# Side chain by side chain: a minibinder for molybdopterin synthase

The target is the catalytic subunit of molybdopterin synthase from Alcanivorax: MAVTGAALEPAAPTDWLRDQGLSGAVVQFNGQVRDEQGRVEALHLEHYPGMTETVLRTIVERAADKWQLNGVWVVHRIGTMAVAEDIVQVAVSASHRQDAFAACAFIMDLLKTRAPFWKKELINGHWVWVQARQSDAEAADAWL

The starting design is a 67-residue minibinder: MTEKKKQIVQAFKNYVKIVYDVDLDVEYDDENPEEEDLGGAKLNYDGATDKQIKEFKARLRELLKEN

The site on the target runs from a strand region, with W118, W129 and the acidic E46, past loop residues Y48 and P116, to a helical surface where M51, T54, V55 and T58 lie near R62 and R114. The binder's first helix spans it, with K4, Q7, I8 and A11 around the tryptophans and N14, Y15, I18 and V19 on the helical side. Its second helix adds L63.

All structures and outcomes here come from computer prediction, and none has been measured in an assay. Each variant makes substitutions in the working design, the best binder so far, and is compared with it.

## 1. A11L and E62F

Modeling suggests that with A11L and E62F the binder loses much of its affinity. In the first helix, A11 sits against target P116 and W118, while E62 in the second only grazes target Y48. The variant cannot be placed reliably on the target, so its contacts are unknown. Leucine may be too large for alanine's space, though the two substitutions are not tested separately.

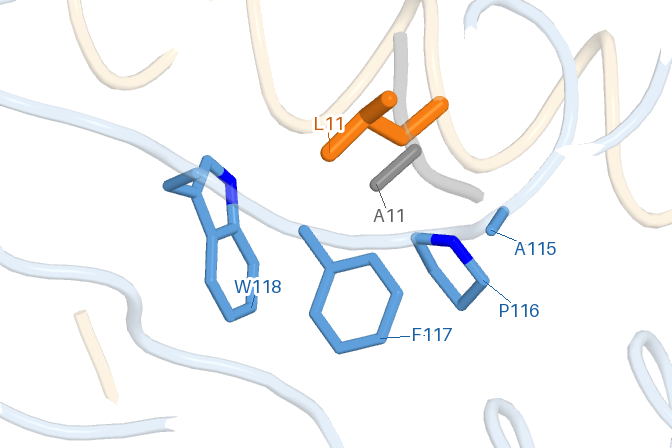
A11L beside target P116 and W118, with the old side chain in gray, the new one in orange and target residues in blue. Here and below, any dashes link polar atoms that lie close in one sampled model; the description keeps to bonds found in a majority of the models.

## 2. I8T and N67D

The predicted binding outlook for I8T with N67D is negative. I8 rests on target W118, whereas the smaller, polar threonine hydrogen-bonds to target Y48. The terminal D67 finds no lasting partner. Binder A11 also leaves W118, and binder K4 loses its salt bridge to target E46, so the new hydrogen bonds seem a poor trade.

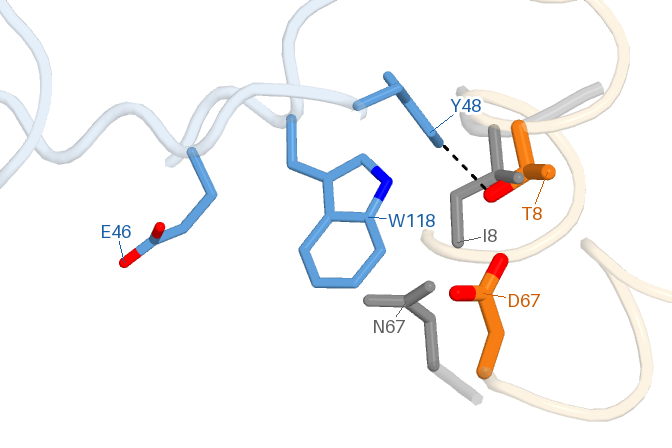
I8T and N67D near target E46, Y48 and W118.

## 3. K4A and I8F

The variant with K4A and I8F is predicted to behave as a severely compromised binder. No dependable bound arrangement emerges. Alanine can supply neither K4's charge for target E46 nor its long reach across target W118 and W129, and phenylalanine may crowd W118 where isoleucine fits. Either could account for the loss.

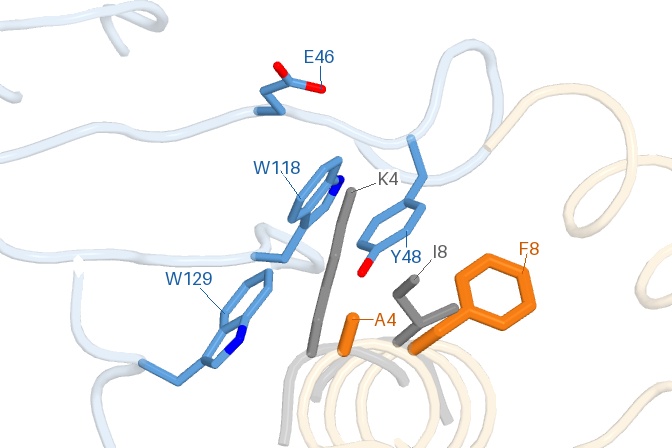
K4A and I8F with target E46, Y48, W118 and W129.

## 4. K4M, Q7E, I8R and E62W

Together, K4M, Q7E, I8R and E62W are computed to be highly unfavorable for binding. The complex is too uncertain to read, leaving only chemical inference. Methionine removes the positive charge facing target E46, and arginine puts a charge where I8 meets target W118. Glutamate lacks the hydrogen-bond donor of Q7, which bonds to the backbone of target K119 and V130.

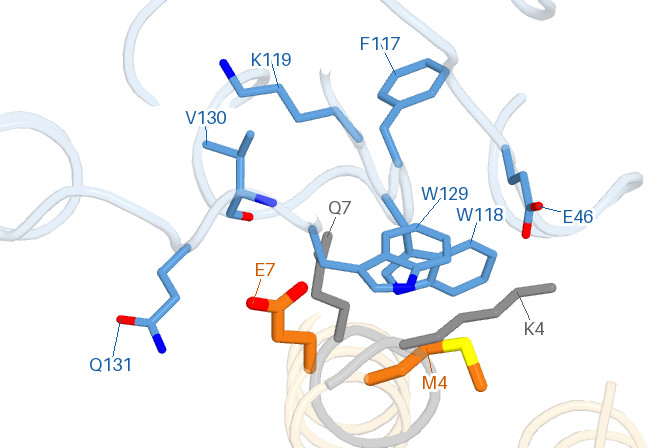
Q7E and K4M among target E46, W118, K119, W129 and V130.

## 5. I18E and V19Q

For I18E with V19Q, the predicted outcome is a loss of affinity. I18 nestles against target V55, T58 and R114. Glutamate keeps V55 and forms salt bridges with target R62 and R114, but gives up T58. Q19 touches target T54 as valine does. Exposed salt bridges compete with water, and these may not repay the loss of nonpolar packing.

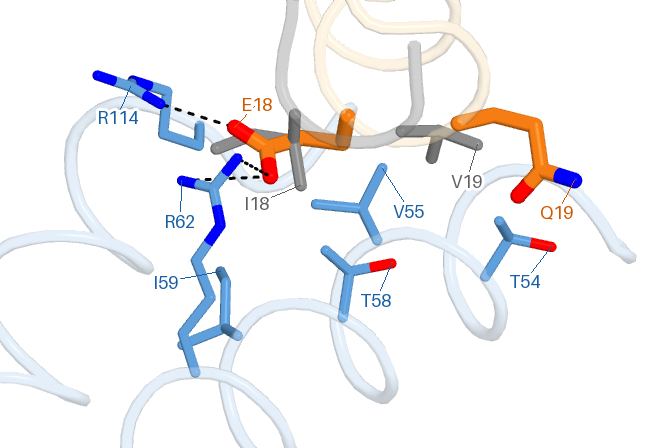
I18E and V19Q facing target T54, V55, T58, R62 and R114.

## 6. R59L and L63M

The computed verdict on R59L with L63M is a gain in affinity. In the second helix, R59 has no stable partner, while leucine reaches target Y48. The flexible M63 keeps L63's contacts with target Y48 and M51 and extends to W118, and binder E62 also settles against Y48. Broader nonpolar coverage plausibly helps, though neither substitution can be credited alone. Both enter the working design.

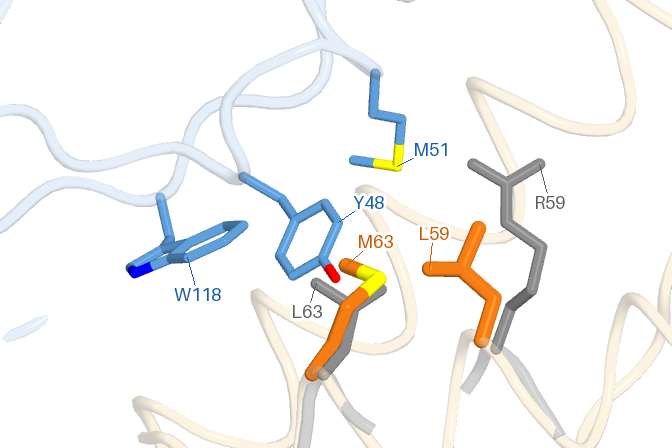
L63M and R59L beside target Y48, M51 and W118.

## 7. L38A and E62K

Modeling suggests that the binder gains affinity with L38A and E62K. Loop position 38 has no steady hold on the target in either form. K62 still lies against target Y48 but drops the hydrogen bond that E62 makes there. Elsewhere, binder L59 picks up target M51 and binder N67 picks up target W118, so the benefit may be indirect. Both substitutions are carried forward.

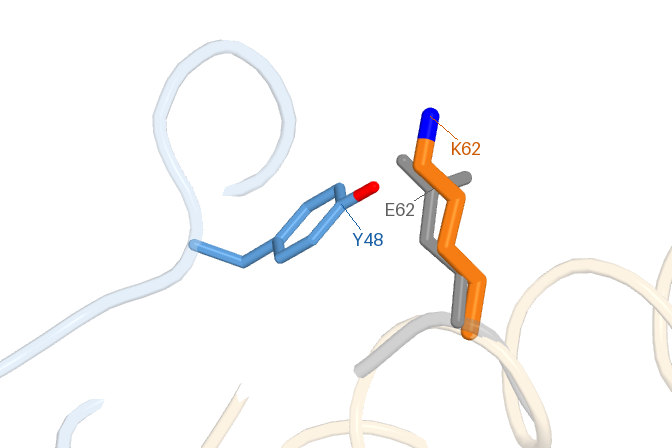
E62K next to target Y48.

## 8. Y15V and N67V

With Y15V and N67V, the predicted binding outlook is strongly negative. Y15, in the first helix, covers target M51, T54 and V55. Valine keeps M51 and V55 and trades T54 for target P116, while V67 lets go of target W118. Binder I18 and M63 also lose target T58 and M51, respectively. A small branched side chain probably cannot fill the aromatic ring's space.

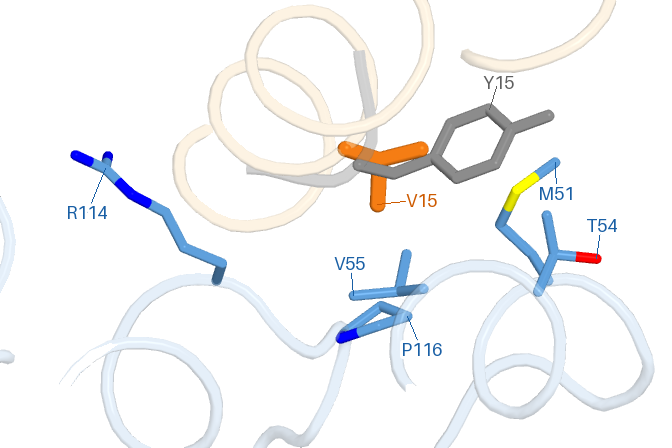
Y15V with target M51, T54, V55 and P116.

## 9. A11F and Y15T

The variant carrying A11F and Y15T is modeled as a far weaker binder. F11 adds target Y48 and M51 to alanine's contacts, while T15 loses target T54. Binder I18 comes off target V55, and binder M63 off target W118. Bulk at 11 may wedge the surfaces apart, and shrinking 15 may leave a gap. Both ideas fit the earlier variants, but neither is isolated.

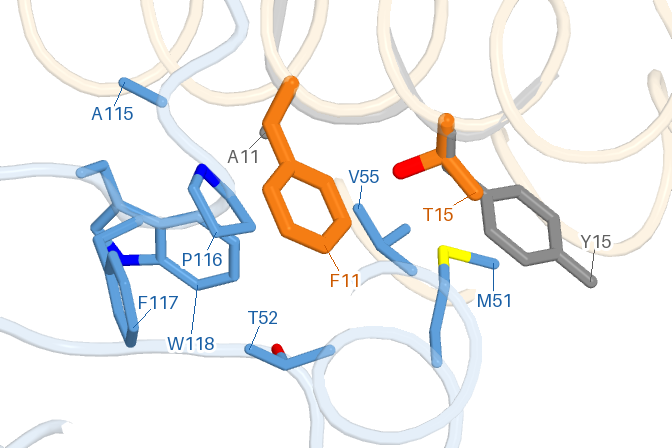
A11F and Y15T against target M51, V55, P116 and W118.

## 10. K4W and Q7L

K4W with Q7L is predicted to be very unfavorable for binding. Of K4's partners on the target, tryptophan keeps only W129, losing W118 and the E46 salt bridge. L7 lies against target W118, W129 and Q131, but its side chain cannot make glutamine's hydrogen bonds to the backbone. Despite its tryptophans, this end of the site appears to need polar partners too.

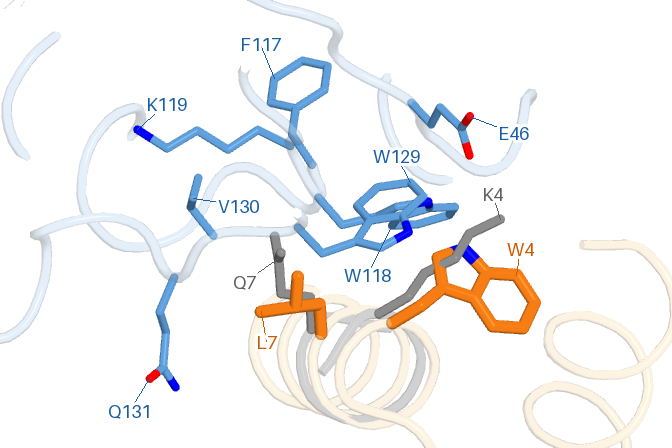
Q7L and K4W near target E46, W118, W129 and Q131.

## 11. K4Q and N67Y

The expected outcome of K4Q with N67Y is lower affinity. Q4 replaces the salt bridge to target E46 with a hydrogen bond and retains target W129 but not W118. Y67 stays on W118 and adds a hydrogen bond to the backbone of target H47, while binder L59 loses target M51. A neutral amide may be only a partial stand-in for lysine.

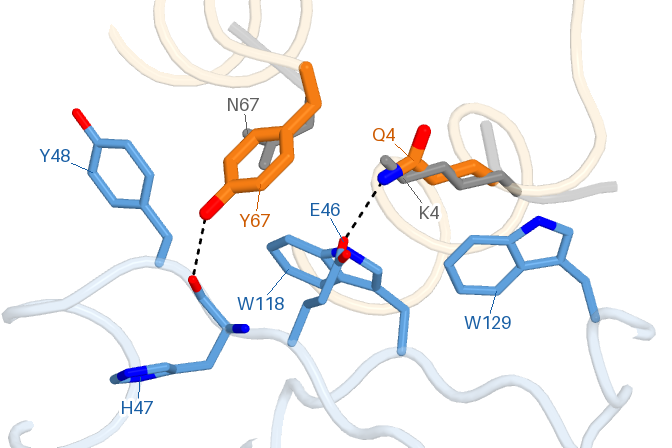
K4Q and N67Y with target E46, H47, W118 and W129.

## 12. Q7R and L59Y

For Q7R and L59Y, the modeled verdict is a large loss of affinity. R7 lies on target W118 and W129 without glutamine's backbone hydrogen bonds, and nearby binder K4 loses both tryptophans and its salt bridge. The long, positive arginine may be displacing that lysine. In the second helix, Y59 keeps target M51 but leaves target Y48, which now hydrogen-bonds to binder E66.

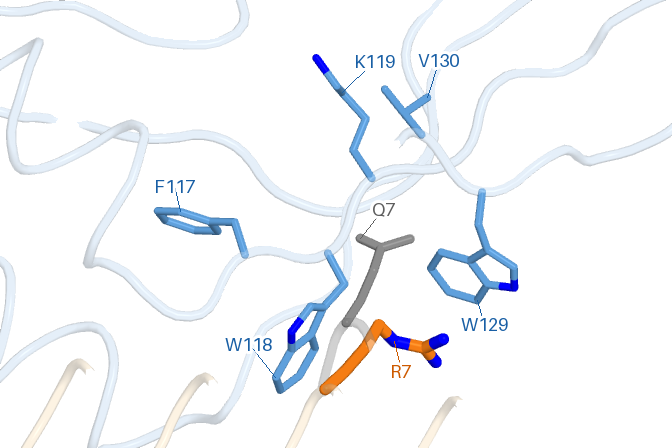
Q7R beside target W118, K119, W129 and V130.

## 13. Q7W and F12I

Modeling suggests that affinity falls sharply with Q7W and F12I. W7 spreads over target W118, W129, V130 and Q131, keeping the backbone hydrogen bond to V130 but not the one to K119. Position 12 only skims target M51 either way, and binder N14 loses its hydrogen bond to target R114. Extra surface seems not to replace glutamine's fit, although F12I could also disturb the binder's own packing.

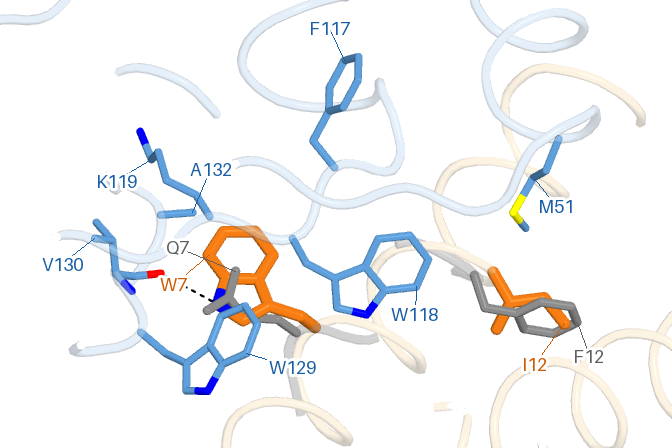
Q7W and F12I with target M51, W118, K119, W129 and V130.

## 14. E36T, K42Y, D50K and L59I

The predicted binding outlook for E36T, K42Y, D50K and L59I is neutral. The first three, in a loop, a strand and the second helix, make no sustained target contact before or after. I59 loses leucine's contact with target Y48 and only brushes M51, which hints that packing from this position is dispensable. The working design stays as it is.

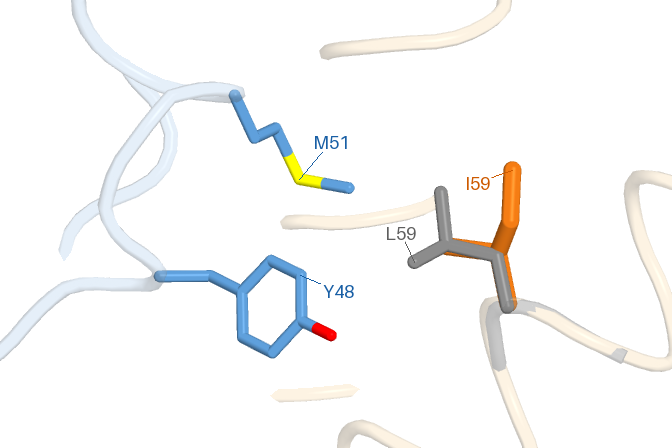
L59I near target Y48 and M51.

## 15. K17D and M63K

The variant with K17D and M63K is expected to be a much poorer binder. K17 sits at the fringe of the interface, and aspartate there forms a salt bridge with target R114, while binder N14 loses its hydrogen bond to that arginine. K63 keeps target Y48 and W118 but loses M51. Placing a charge in this nonpolar patch is probably costly, and diverting R114 may add to the cost.

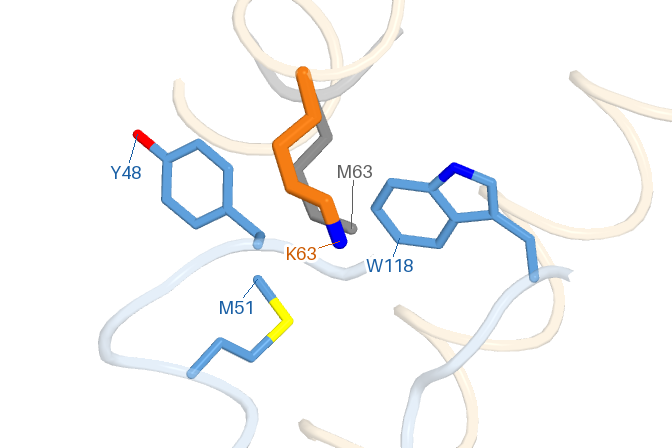
M63K against target Y48, M51 and W118.

## 16. E3H and Q7I

E3H with Q7I is computed to be unfavorable for binding. Where E3 hardly reaches the target, histidine rests on target W129 and hydrogen-bonds to its backbone. I7 contacts target W118, W129 and V130 but forfeits glutamine's hydrogen bonds, and binder K4, N14 and I18 each lose some contact. Once again, added packing seems unable to make up for Q7.

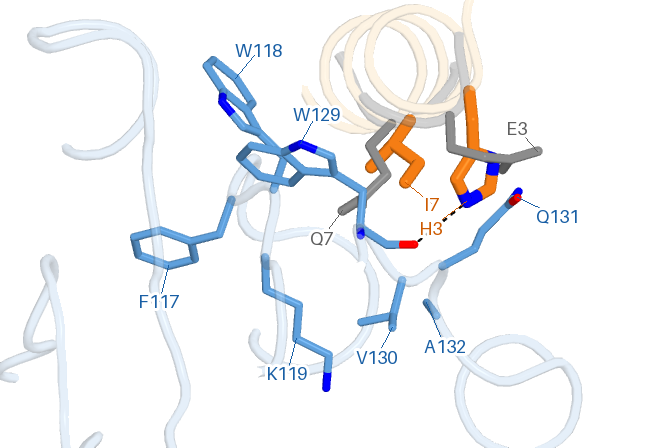
Q7I and E3H among target W118, K119, W129 and V130.

## 17. E36T, Y45F, D46T and L59R

For E36T, Y45F, D46T and L59R, the predicted outcome is a gain of affinity. Binder loop position 36 and strand positions 45 and 46 have no persistent target contact in either form. Restoring R59 gives up leucine's packing on target Y48 and M51, and binder Y15 loses target T54. The contacts do not explain the gain. All four substitutions join the working design.

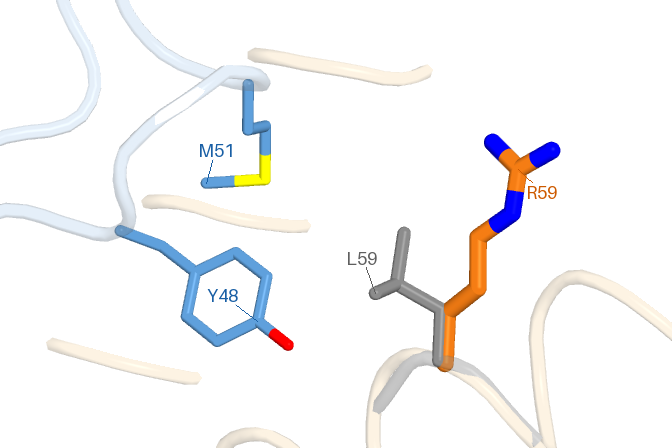
L59R beside target Y48 and M51.

## 18. I18A and V19L

The computed verdict on I18A with V19L is a loss of affinity. A18 keeps target V55 and R114, along with the backbone hydrogen bond to target R62, but no longer reaches T58. L19 meets target T54 and V55 just as valine does. The larger neighbor apparently does not compensate for the bulk removed at 18.

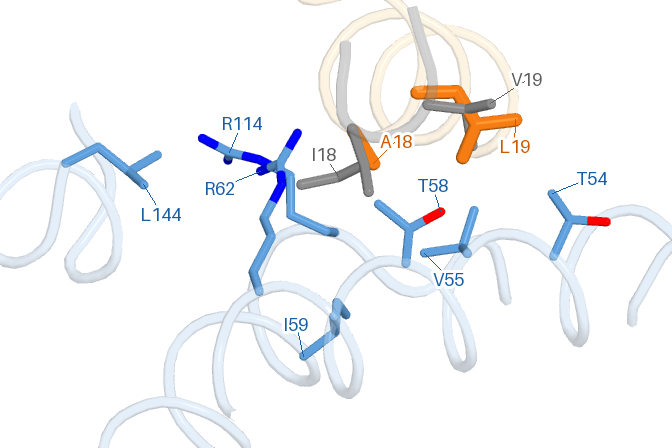
I18A and V19L facing target T54, V55, T58, R62 and R114.

## 19. N14Y and E66F

Modeling suggests that the binder loses affinity with N14Y and E66F. Y14 preserves the hydrogen bond to the backbone of target T113 and leans on T113 and R114, but lacks asparagine's hydrogen bond to R114. In the second helix, F66 gives up glutamate's hydrogen bond to target Y48 and finds no replacement. Either missing polar contact could matter.

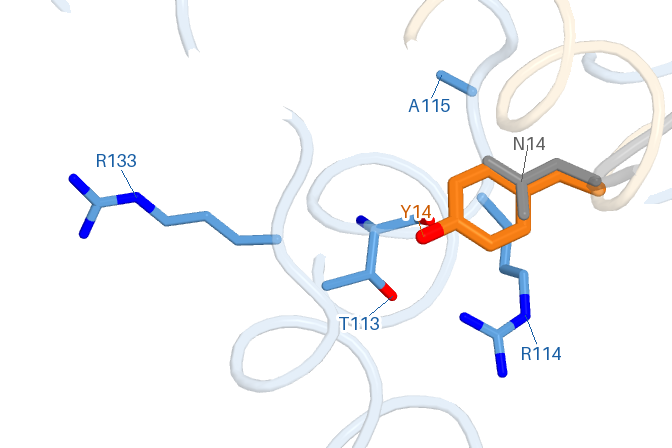
N14Y with target T113 and R114.

## The final design

The best design overall is variant 17, predicted to bind far better than the start. It carries E36T, L38A, Y45F, D46T, E62K and L63M, with position 59 back at its original arginine.

Its sequence is: MTEKKKQIVQAFKNYVKIVYDVDLDVEYDDENPEETDAGGAKLNFTGATDKQIKEFKARLRKMLKEN

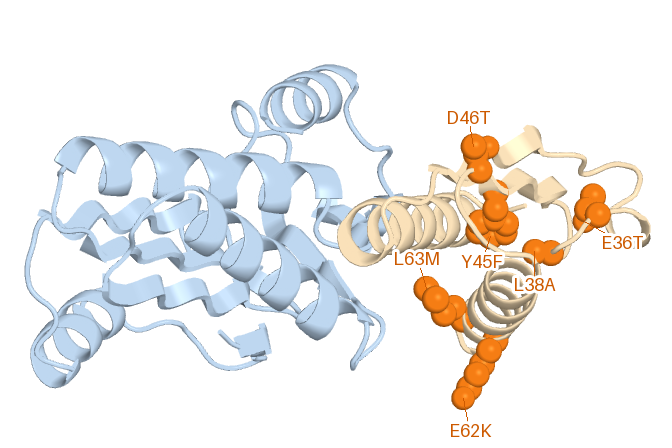
The final complex, with the target in pale blue, the binder in pale orange and side chains that differ from the start as orange spheres.

## What this target wants from a binder

The predictions favor a first helix that combines close packing with well-placed polar groups. Since every variant changes several residues, each preference is an inference.

At the strand end, binder K4 offers a positive charge to target E46 and a long chain to target W118 and W129, while binder Q7 offers an amide to the backbone of target K119 and V130. A nonpolar I8 and a small A11 suit the surface of W118. Farther along, the favored binder residues are a compact, polar N14 for target T113 and R114, an aromatic Y15 over target M51 and V55, and branched, nonpolar I18 and V19 around target T54, V55 and T58.

From the second helix, the predictions favor a flexible, uncharged M63 spanning target Y48, M51 and W118. Binder E66 adds a hydrogen bond to Y48, and the terminal N67 rests on W118. Binder position 59 need not touch the target.

The changes to avoid are enlarging binder position 11, shrinking 15 or 18, putting charge at 8, 18 or 63, and replacing K4 or Q7. In these predictions, a new salt bridge or a larger ring tends not to pay when it comes at the expense of the first helix's existing contacts.